The starting design was an antibody Fv directed at a bacterial polymerase beta nucleotidyltransferase domain-containing protein. All structures and binding outcomes here are computational predictions, not laboratory measurements. Numbering runs sequentially along each chain, not by an antibody scheme.

Target: MTHLDKEAIKKDVVRCLAGAKEIRRIVVFGSFLTADAPNDIDVAVFQESKAPYLELAMKYRKMLRPVYRKIAVDVIPVRPEPEQTSFLGEIEAGEVVYER

Starting design: VH: QVQLVQSGAEVKKPGSSVKVSCKASGYTSTFTLFNWVRQAPGQGLEWMGWIFLASGETYYNPKFKGRVTITADKSTSTAYMELSSLRSEDTAVYYCARGPFPGYLDYWGQGTTVTVSS VL: DIVMTQSPDSLAVSLGERATINCRSSQSLLEGDGIMYLEWYQQKPGQPPKLLIYKVSRRASGVPDRFSGSGSGTDFTLTISSLQAEDVAVYYCFHNPLVNNTFGGGTKVEIK

Modelled complex:
């Protein structure tokens, strides 16, 4: 099995997104963390850009293309909000793989 | 546990406008897309557009080309869809839909029937 | 723009038998992130649609195991392994990449 690939994939996600200075935190969540053979990786990207949601989503999708050789990546740009966290519970239960 | 409740049925004349509301309850996050989908009698589903509640950013199906305006009041978790220059072919049930985050549509409103007749 | 074509338009299946619904896109649904944003919705008469499947094959919460999704590229399938009476509905595929989202035309499933 290639289960050690989970750590390599998480490192690749961080490396591929390194050029985006607006990023403050990257969280891996969902079935990637718990499944033996996940089909994709869900990635929340907490960031401070004023750019529109669609623009950021497309930007991060393009930056993460090198990870696709190993696994499909579902990336979700997240803008910090003071108190709207109930929707984000699955993300809050995730693994922080980058934070500054 | 999100409930989407839409405004009541409307009967409209051709050339007028209609504004349908969709209020979310039990779930207060603004980090979601409110989608609008319509269904003419006996026909399939047709996606109209979405609004990102947190920012007010919108994206529209080009088919409606400036006739649809989607707005929101994030303090009340309410989205609105306004369709202008109504035609008889705009007669349909209009649904709002959203998910727990931007993506698939897990929660749907009950639908609002709009009838356009002279 | 991507066109989503469903077949058949209608399907009659005996209780307990397999129902197979096809959805074909005019071009590949594979996005730059490696995800295909292909979803399946069930709509019973007089009700709003209900999500069954997202990302081709992921079953939504509370959806019975008899529903499964598969496919890649341009060809996608919803399978009901053992049709139940409550499965009588119209089924729609939906391409939902957030840009130019598109429903298929629907497939009506009835009991033979």
């Amino acid at each position: 099995m290639t289960h050690l690939d989970k750590e390599a994939i998480k490192k690749d996600v961080v490396r591929c997104l390194a050029g985006a200075k607006e990023i403050r935190r990257i969280v891996v969540f969902g079935s990637f963390l718990t499944a033996d053979a996940p089909n994709d990786i869900d990635v929340a990207v907490f960031q401070e850009s004023k750019a529109p949601y669609l623009e950021l989503a497309m930007k991060y999708r393009k930056m993460l293309r090198p990870v696709y050789r190993k696994i499909a990546v579902d990336v979700i740009p997240v803008r910090p909000e003071p108190e709207q966290t109930s929707f984000l519970g699955e993300i809050e239960a995730g693994e922080v793989v980058y934070e500054r | 546990q999100v409930q989407l409740v839409q405004s009541g049925a409307e009967v409209k004349k051709p050339g007028s406008s209609v504004k349908v509301s969709c209020k979310a309850s039990g779930y207060t996050s603004t980090f979601t897309l409110f989608n609008w989908v319509r269904q003419a009698p006996g026909q399939g589903l047709e996606w109209m557009g979405w609004i990102f509640l947190a920012s007010g950013e919108t994206y529209y199906n080009p088919k409606f080309k400036g006739r649809v305006t989607i707005t929101a009041d994030k303090s009340t978790s309410t989205a609105y869809m306004e369709l202008s220059s109504l035609r008889s072919e705009d007669t349909a049930v209009y649904y709002c839909a959203r998910g727990p985050f931007p993506g698939y549509l897990d929660y749907w409103g009950q639908g609002t029937t709009v009838t356009v007749s002279s | 723009d991507i066109v989503m074509t469903q077949s058949p338009d209608s399907l009659a299946v005996s209780l307990g038998e397999r129902a197979t619904i096809n959805c074909r896109s005019s071009q590949s649904l594979l996005e730059g992130d490696g995800i295909m944003y292909l979803e399946w919705y069930q709509q019973k008469p007089g009700q709003p649609p209900k999500l069954l499947i997202y990302k081709v094959s992921r079953r939504a919460s509370g959806v019975p195991d008899r529903f499964s999704g598969s496919g890649s590229g341009t060809d996608f399938t919803l399978t009901i392994s053992s049709l139940q009476a409550e499965d009588v509905a119209v089924y729609y595929c939906f391409h939902n990449p957030l840009v130019n989202n598109t429903f298929g035309g629907g497939t009506k499933v009835e009991i033979k």

The heavy chain covered a largely nonpolar surface. Its Tyr27, Ser29, Phe31 and Phe101 gathered around target Phe87, while its Phe52 and Pro102 lay against target Tyr53. Heavy-chain Glu57 hydrogen-bonded to the target backbone at Tyr53 and Leu54. The light chain supplied the salt bridges, from its Asp33 to target Arg61 and from its Lys55 and Arg58 to an acidic patch comprising target Asp40, Asp42 and Asp74.

The first candidate combined heavy-chain p.Thr30Ile, p.Phe31Tyr and p.Phe52Tyr. Thr30 had no stable contact, Phe31 touched target Ile76, Val78 and Phe87, and Phe52 touched target Tyr53. It scored above the start and became the current lead. Ile30 remained free, Tyr31 met target Val78 and Leu88, and Tyr52 kept its partner. The tyrosines also hydrogen-bonded to the target backbone at Arg79 and Pro77, respectively. Adding hydroxyls while keeping the rings plausibly helped, although no mutation was tested alone.

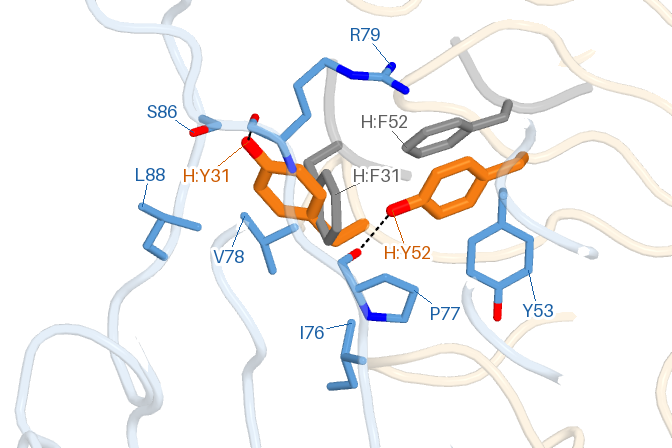
Heavy-chain p.Phe31Tyr and p.Phe52Tyr near target Tyr53, Pro77, Val78 and Arg79, with old side chains gray, new ones orange and target residues blue. Each close-up shows one of several predicted models, with close polar atoms joined by dashes; some don't hold up in repeat predictions, and the text doesn't count them.

Light-chain p.Gly32Ser and p.Pro97Thr came next, replacing residues whose backbones hydrogen-bonded to target Arg65 and Arg61, respectively. The pair scored far below the current lead, and no reliable binding pose emerged. Glycine and proline both influence loop shape, so either replacement may have displaced those backbone groups.

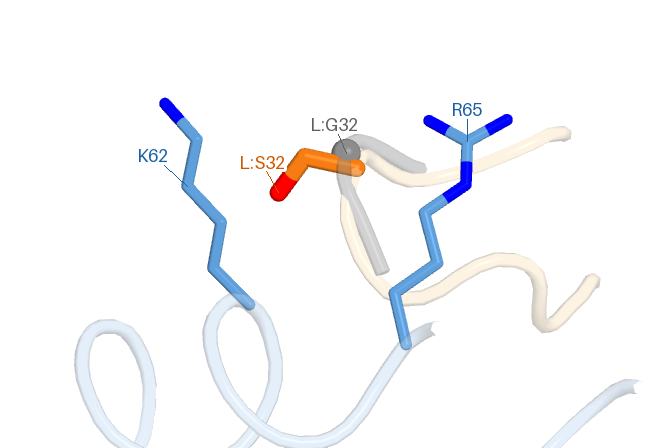
Light-chain p.Gly32Ser, laid onto the earlier pose, beside target Lys62 and Arg65.

Another candidate joined heavy-chain p.Tyr59Ser to light-chain p.Ile35Val and p.Leu98Val. Tyr59 had rested on target Leu54, Ile35 on target Tyr68, and Leu98 on target Leu54, Met58 and Arg61. It scored far below the current lead and could not be placed with confidence. All three side chains shrank, probably leaving too little nonpolar cover on the target's helical face.

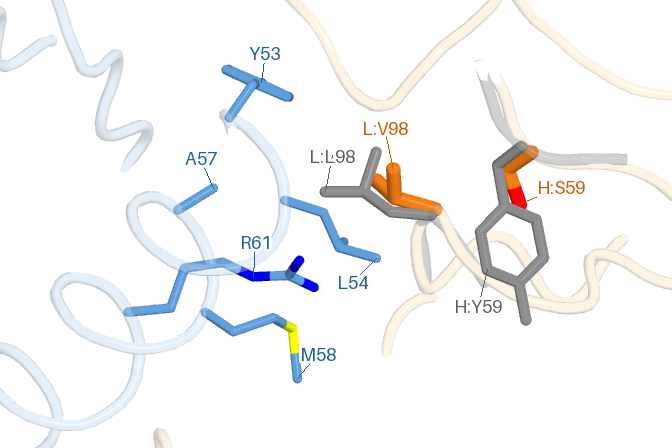
Light-chain p.Leu98Val and heavy-chain p.Tyr59Ser near target Leu54, Met58 and Arg61.

Heavy-chain p.Ile30Phe enlarged a residue with no lasting target contact. Alone, it scored below the current lead. The ring reached target Glu81, but an acidic loop residue may offer little reward for added hydrophobic bulk.

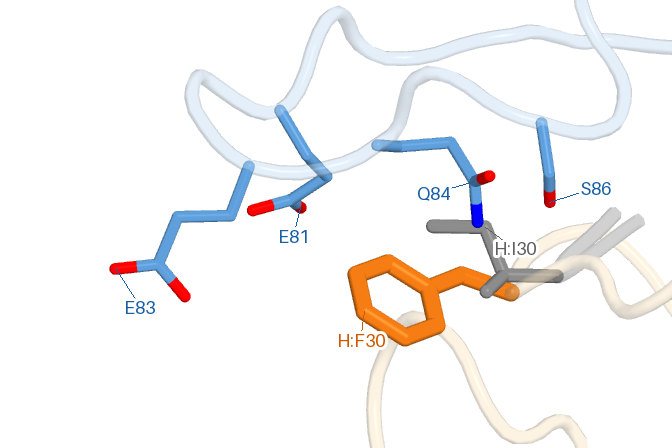
Heavy-chain p.Ile30Phe beside target Glu81, Glu83 and Gln84.

Heavy-chain p.Thr28Ile and p.Tyr59Gly altered a threonine that grazed target Phe87 and the tyrosine on target Leu54. Together they scored far below the current lead, with the pose unresolved. Losing the ring over Leu54 was a reasonable suspect, since the serine candidate had fared similarly, but both carried other mutations.

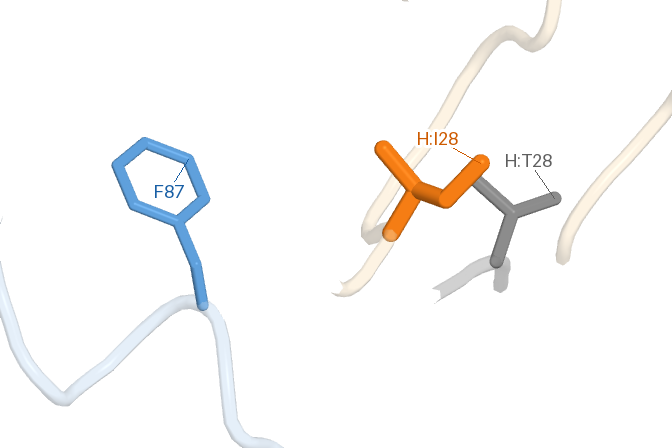
Heavy-chain p.Thr28Ile beside target Phe87.

Two aromatics were exchanged in heavy-chain p.Tyr52Arg and p.Phe101Leu. Tyr52 had contacted target Tyr53 and the Pro77 backbone, while Phe101 sat among target Phe29, Ile76 and Ile91. This candidate scored far below the current lead. Arg52 still touched Tyr53 but lacked the hydrogen bond, and Leu101 met only target Ile76 and Phe87. Flat rings may have fitted these nonpolar surfaces more closely.

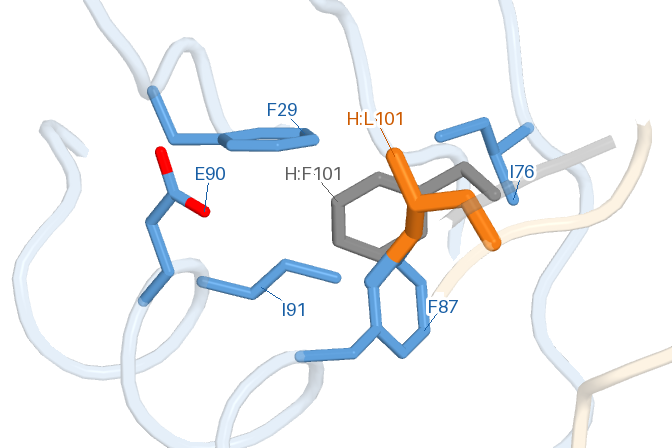
Heavy-chain p.Phe101Leu among target Phe29, Ile76, Phe87 and Ile91.

Heavy-chain p.Tyr27Thr was paired with p.Glu57Arg. In the current lead, Tyr27 hydrogen-bonded to the target backbone at Gly89 and Glu90, and Glu57 did so at Tyr53 and Leu54. The result scored far below that lead, without a trustworthy pose. Backbone NH groups at the start of a helix, as here at Tyr53, suit a carboxylate, and arginine cannot accept their hydrogen bonds. The shorter threonine may also have lacked reach.

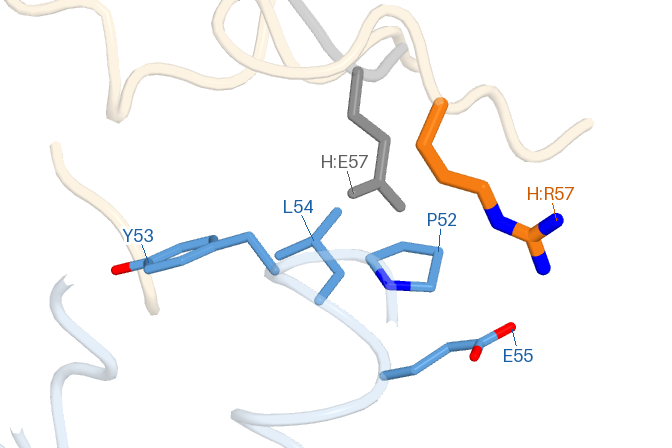
Heavy-chain p.Glu57Arg near target Pro52, Tyr53 and Leu54.

Light-chain p.Lys55Phe and p.Pro97Ile followed. Lys55 had formed a salt bridge with target Asp74 and a hydrogen bond to the target Val73 backbone, and Pro97 held the backbone bond to target Arg61. The combination scored far below the current lead, and its placement was uncertain. Phenylalanine offered the aspartate no countercharge, and losing proline may have loosened its loop.

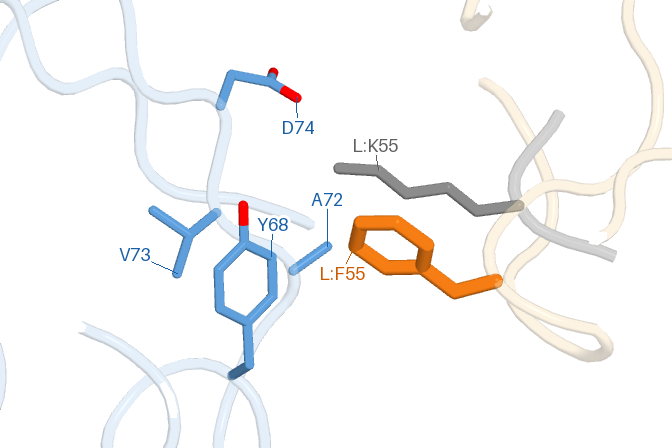
Light-chain p.Lys55Phe beside target Ala72, Val73 and Asp74.

Heavy-chain p.Phe101Gly removed the ring from target Phe29, Ile76 and Ile91, while light-chain p.Leu30Ser changed a residue without a regular partner. This scored below the current lead. Gly101 only brushed target Ile76, Ser30 stayed unengaged, and light-chain Asp33 and Arg58 lost contacts. The vacated hydrophobic site was the likelier cost.

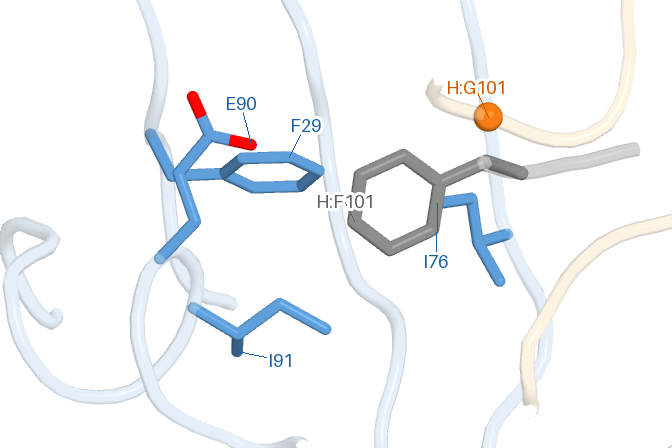
Heavy-chain p.Phe101Gly near target Phe29, Ile76 and Ile91.

Heavy-chain p.Ile30Arg and p.Phe101Pro changed the unengaged isoleucine and that same ring. They scored far below the current lead and yielded no dependable pose. Proline would both remove aromatic surface and constrain CDR-H3, though the arginine's share could not be separated.

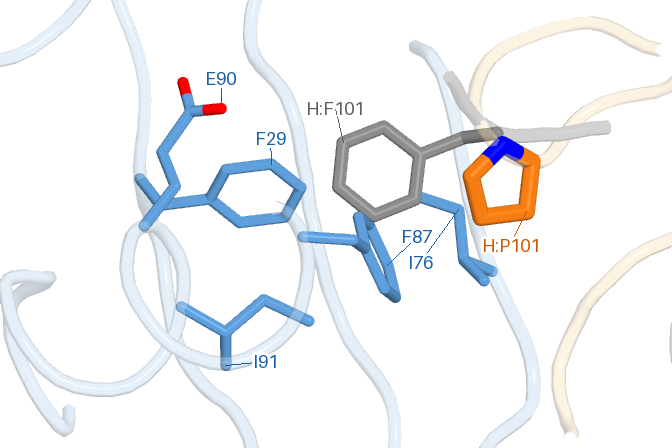
Heavy-chain p.Phe101Pro among target Phe29, Ile76, Phe87 and Ile91.

Light-chain p.Ile35Pro replaced a side chain lying against target Tyr68. It scored above the current lead and was carried forward. Pro35 kept that contact, light-chain Asp33 left its packing on target Arg61 and gained a salt bridge with target Arg69, and light-chain Val99 reached target Met58. Light-chain Gly32 lost its bond to target Arg65. Proline may have settled CDR-L1 into a favorable shape while preserving a nonpolar contact.

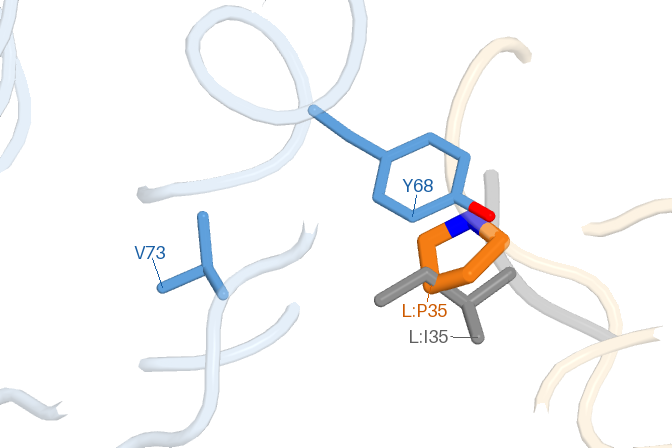
Light-chain p.Ile35Pro beside target Tyr68 and Val73.

Light-chain p.Gly32Leu was tried with p.Arg58Asn. Gly32 now scarcely met target Arg65, while Arg58 touched target Ala72 and hydrogen-bonded to the target Asn39 backbone. Scoring above the current lead, this candidate took its place. Leu32 made no stable contact, and Asn58 only skimmed target Asp40. Elsewhere, heavy-chain Ile30 and Tyr31 engaged target Glu81 and light-chain Asp33 returned to target Arg61, while heavy-chain Leu33 and Trp50 left target Tyr53 and heavy-chain Tyr52 lost its hydrogen bond. The new residues' own contacts did not explain the gain.

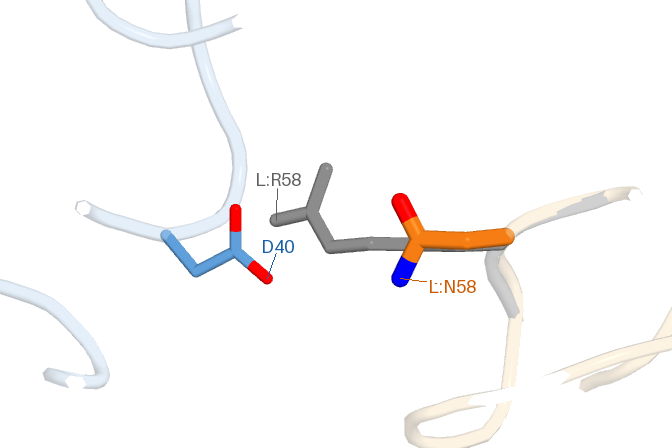
Light-chain p.Arg58Asn near target Asp40, with the old binder laid onto the new pose.

Light-chain p.Gly34Glu added a side chain where the backbone hydrogen-bonded to target Tyr68. The mutation scored below the current lead. Glu34 made only glancing contact with target Arg65 and Tyr68, and the heavy chain traded its Glu81 contacts for some earlier ones. Despite the nearby positive charge, the loop apparently benefited more from glycine's small size or backbone freedom.

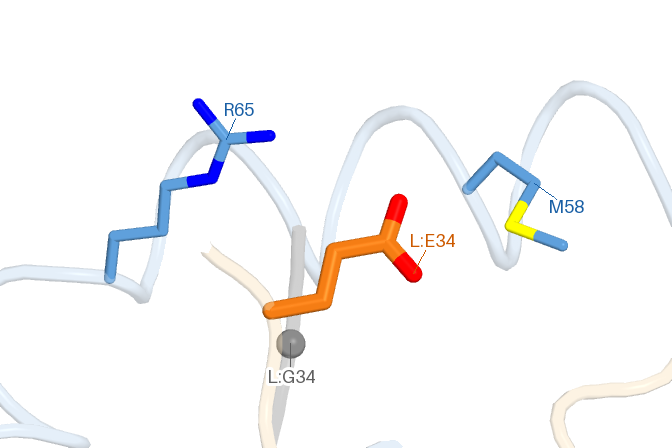
Light-chain p.Gly34Glu near target Met58 and Arg65, with the old binder laid onto the new pose.

Heavy-chain p.Ser29Thr accompanied light-chain p.Lys55Pro. Ser29 had touched target Phe87, and Lys55 now bridged target Asp40, Asp42 and Asp74. The two scored below the current lead. Thr29 retained its contact, but Pro55 merely grazed target Ala72, and light-chain Asp33 and Gly34 lost their partners. Removing the positive charge from the acidic patch probably mattered most.

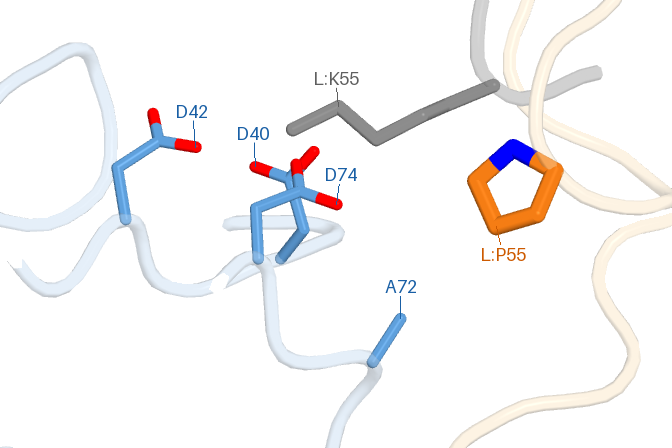
Light-chain p.Lys55Pro near target Asp40, Asp42, Ala72 and Asp74.

Light-chain p.Gly34Phe, p.Asn58Arg and p.Pro97Gln were then combined. Gly34 and Pro97 had made backbone bonds to target Tyr68 and Arg61, respectively, and Asn58 lay at the edge of target Asp40. The trio scored far below the current lead. Phe34 settled on target Met58 and Arg61, but Gln97 hardly touched those residues, and the restored Arg58 only brushed target Asn39 and Ala72. Both backbone bonds disappeared, along with contacts from light-chain Asp33 and Pro35, suggesting that new packing could not compensate for disturbed loops.

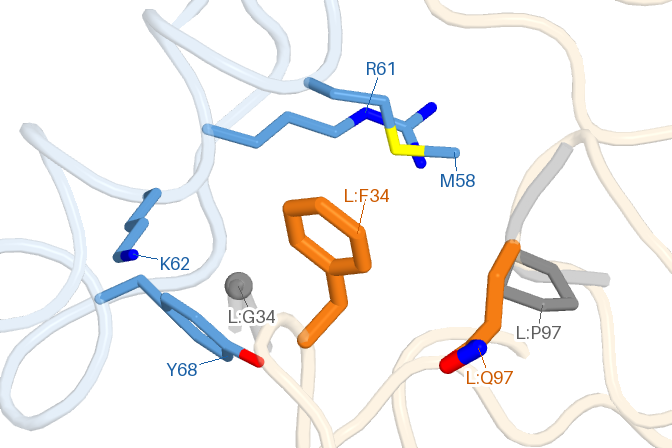
Light-chain p.Gly34Phe and p.Pro97Gln near target Met58, Arg61 and Tyr68, with the old binder laid onto the new pose.

Heavy-chain p.Tyr31Gln was combined with light-chain p.Pro35His and p.Lys55Asn. Tyr31 had nestled against target Val78, Pro80, Glu81 and Leu88, Pro35 lay on target Val73 and Asp74, and Lys55 faced the aspartates. This candidate scored far below the current lead and adopted a different pose. Gln31 landed on target Ala72, while His35 and Asn55 found no stable partners. Removing anchors from both chains at once likely released the earlier orientation.

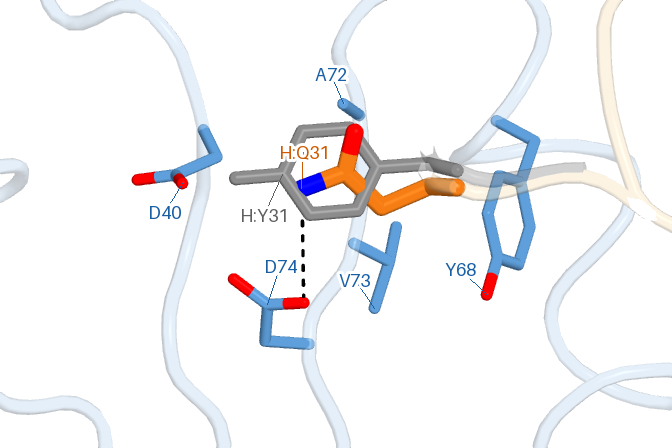
Heavy-chain p.Tyr31Gln near target Tyr68, Ala72 and Asp74, with the old binder laid onto the new pose.

The best design overall carried heavy-chain p.Thr30Ile, p.Phe31Tyr and p.Phe52Tyr with light-chain p.Gly32Leu, p.Ile35Pro and p.Arg58Asn. It scored far above the start, and its interface was predicted with confidence.

Final design: VH: QVQLVQSGAEVKKPGSSVKVSCKASGYTSIYTLFNWVRQAPGQGLEWMGWIYLASGETYYNPKFKGRVTITADKSTSTAYMELSSLRSEDTAVYYCARGPFPGYLDYWGQGTTVTVSS VL: DIVMTQSPDSLAVSLGERATINCRSSQSLLELDGPMYLEWYQQKPGQPPKLLIYKVSNRASGVPDRFSGSGSGTDFTLTISSLQAEDVAVYYCFHNPLVNNTFGGGTKVEIK

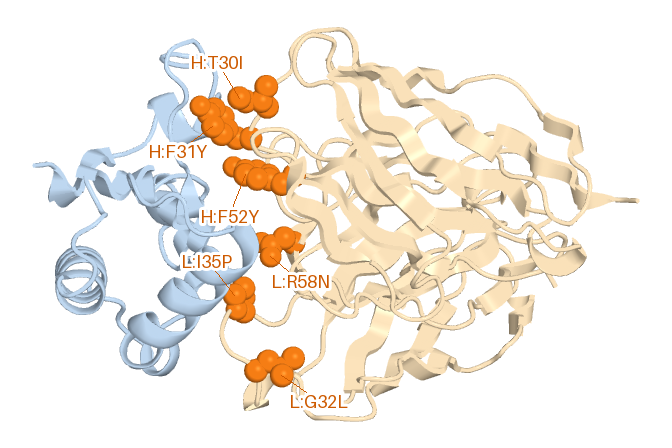
The whole final complex, with the target pale blue, the binder pale orange and side chains differing from the start as orange spheres.

On the heavy chain, the predictions favored aromatic cover for the target's nonpolar surfaces: Tyr31 by target Val78 and Leu88, Phe101 on target Ile76, Leu88 and Ile91, Tyr52 on target Tyr53, and Tyr59 on target Leu54. They also favored keeping heavy-chain Tyr27 by target Phe87 and an acceptor, heavy-chain Glu57, at the backbone of target Tyr53 and Leu54.

On the light chain, they favored a positive Lys55 at the target's aspartates, an acidic Asp33 by target Arg61 and Arg65, and nonpolar Leu98 and Val99 over target Leu54 and Met58. Light-chain Gly34, Pro35 and Pro97 appeared to supply the loop shapes this surface suited, while light-chain Arg58 could be given up.

The predictions disfavored shrinking the aromatic anchors, removing the charge at light-chain Lys55, replacing light-chain Gly34 or Pro97, and enlarging heavy-chain Ile30. Only light-chain p.Ile35Pro, light-chain p.Gly34Glu and heavy-chain p.Ile30Phe were tested singly, so the other preferences remain inferences from contacts and combined mutations.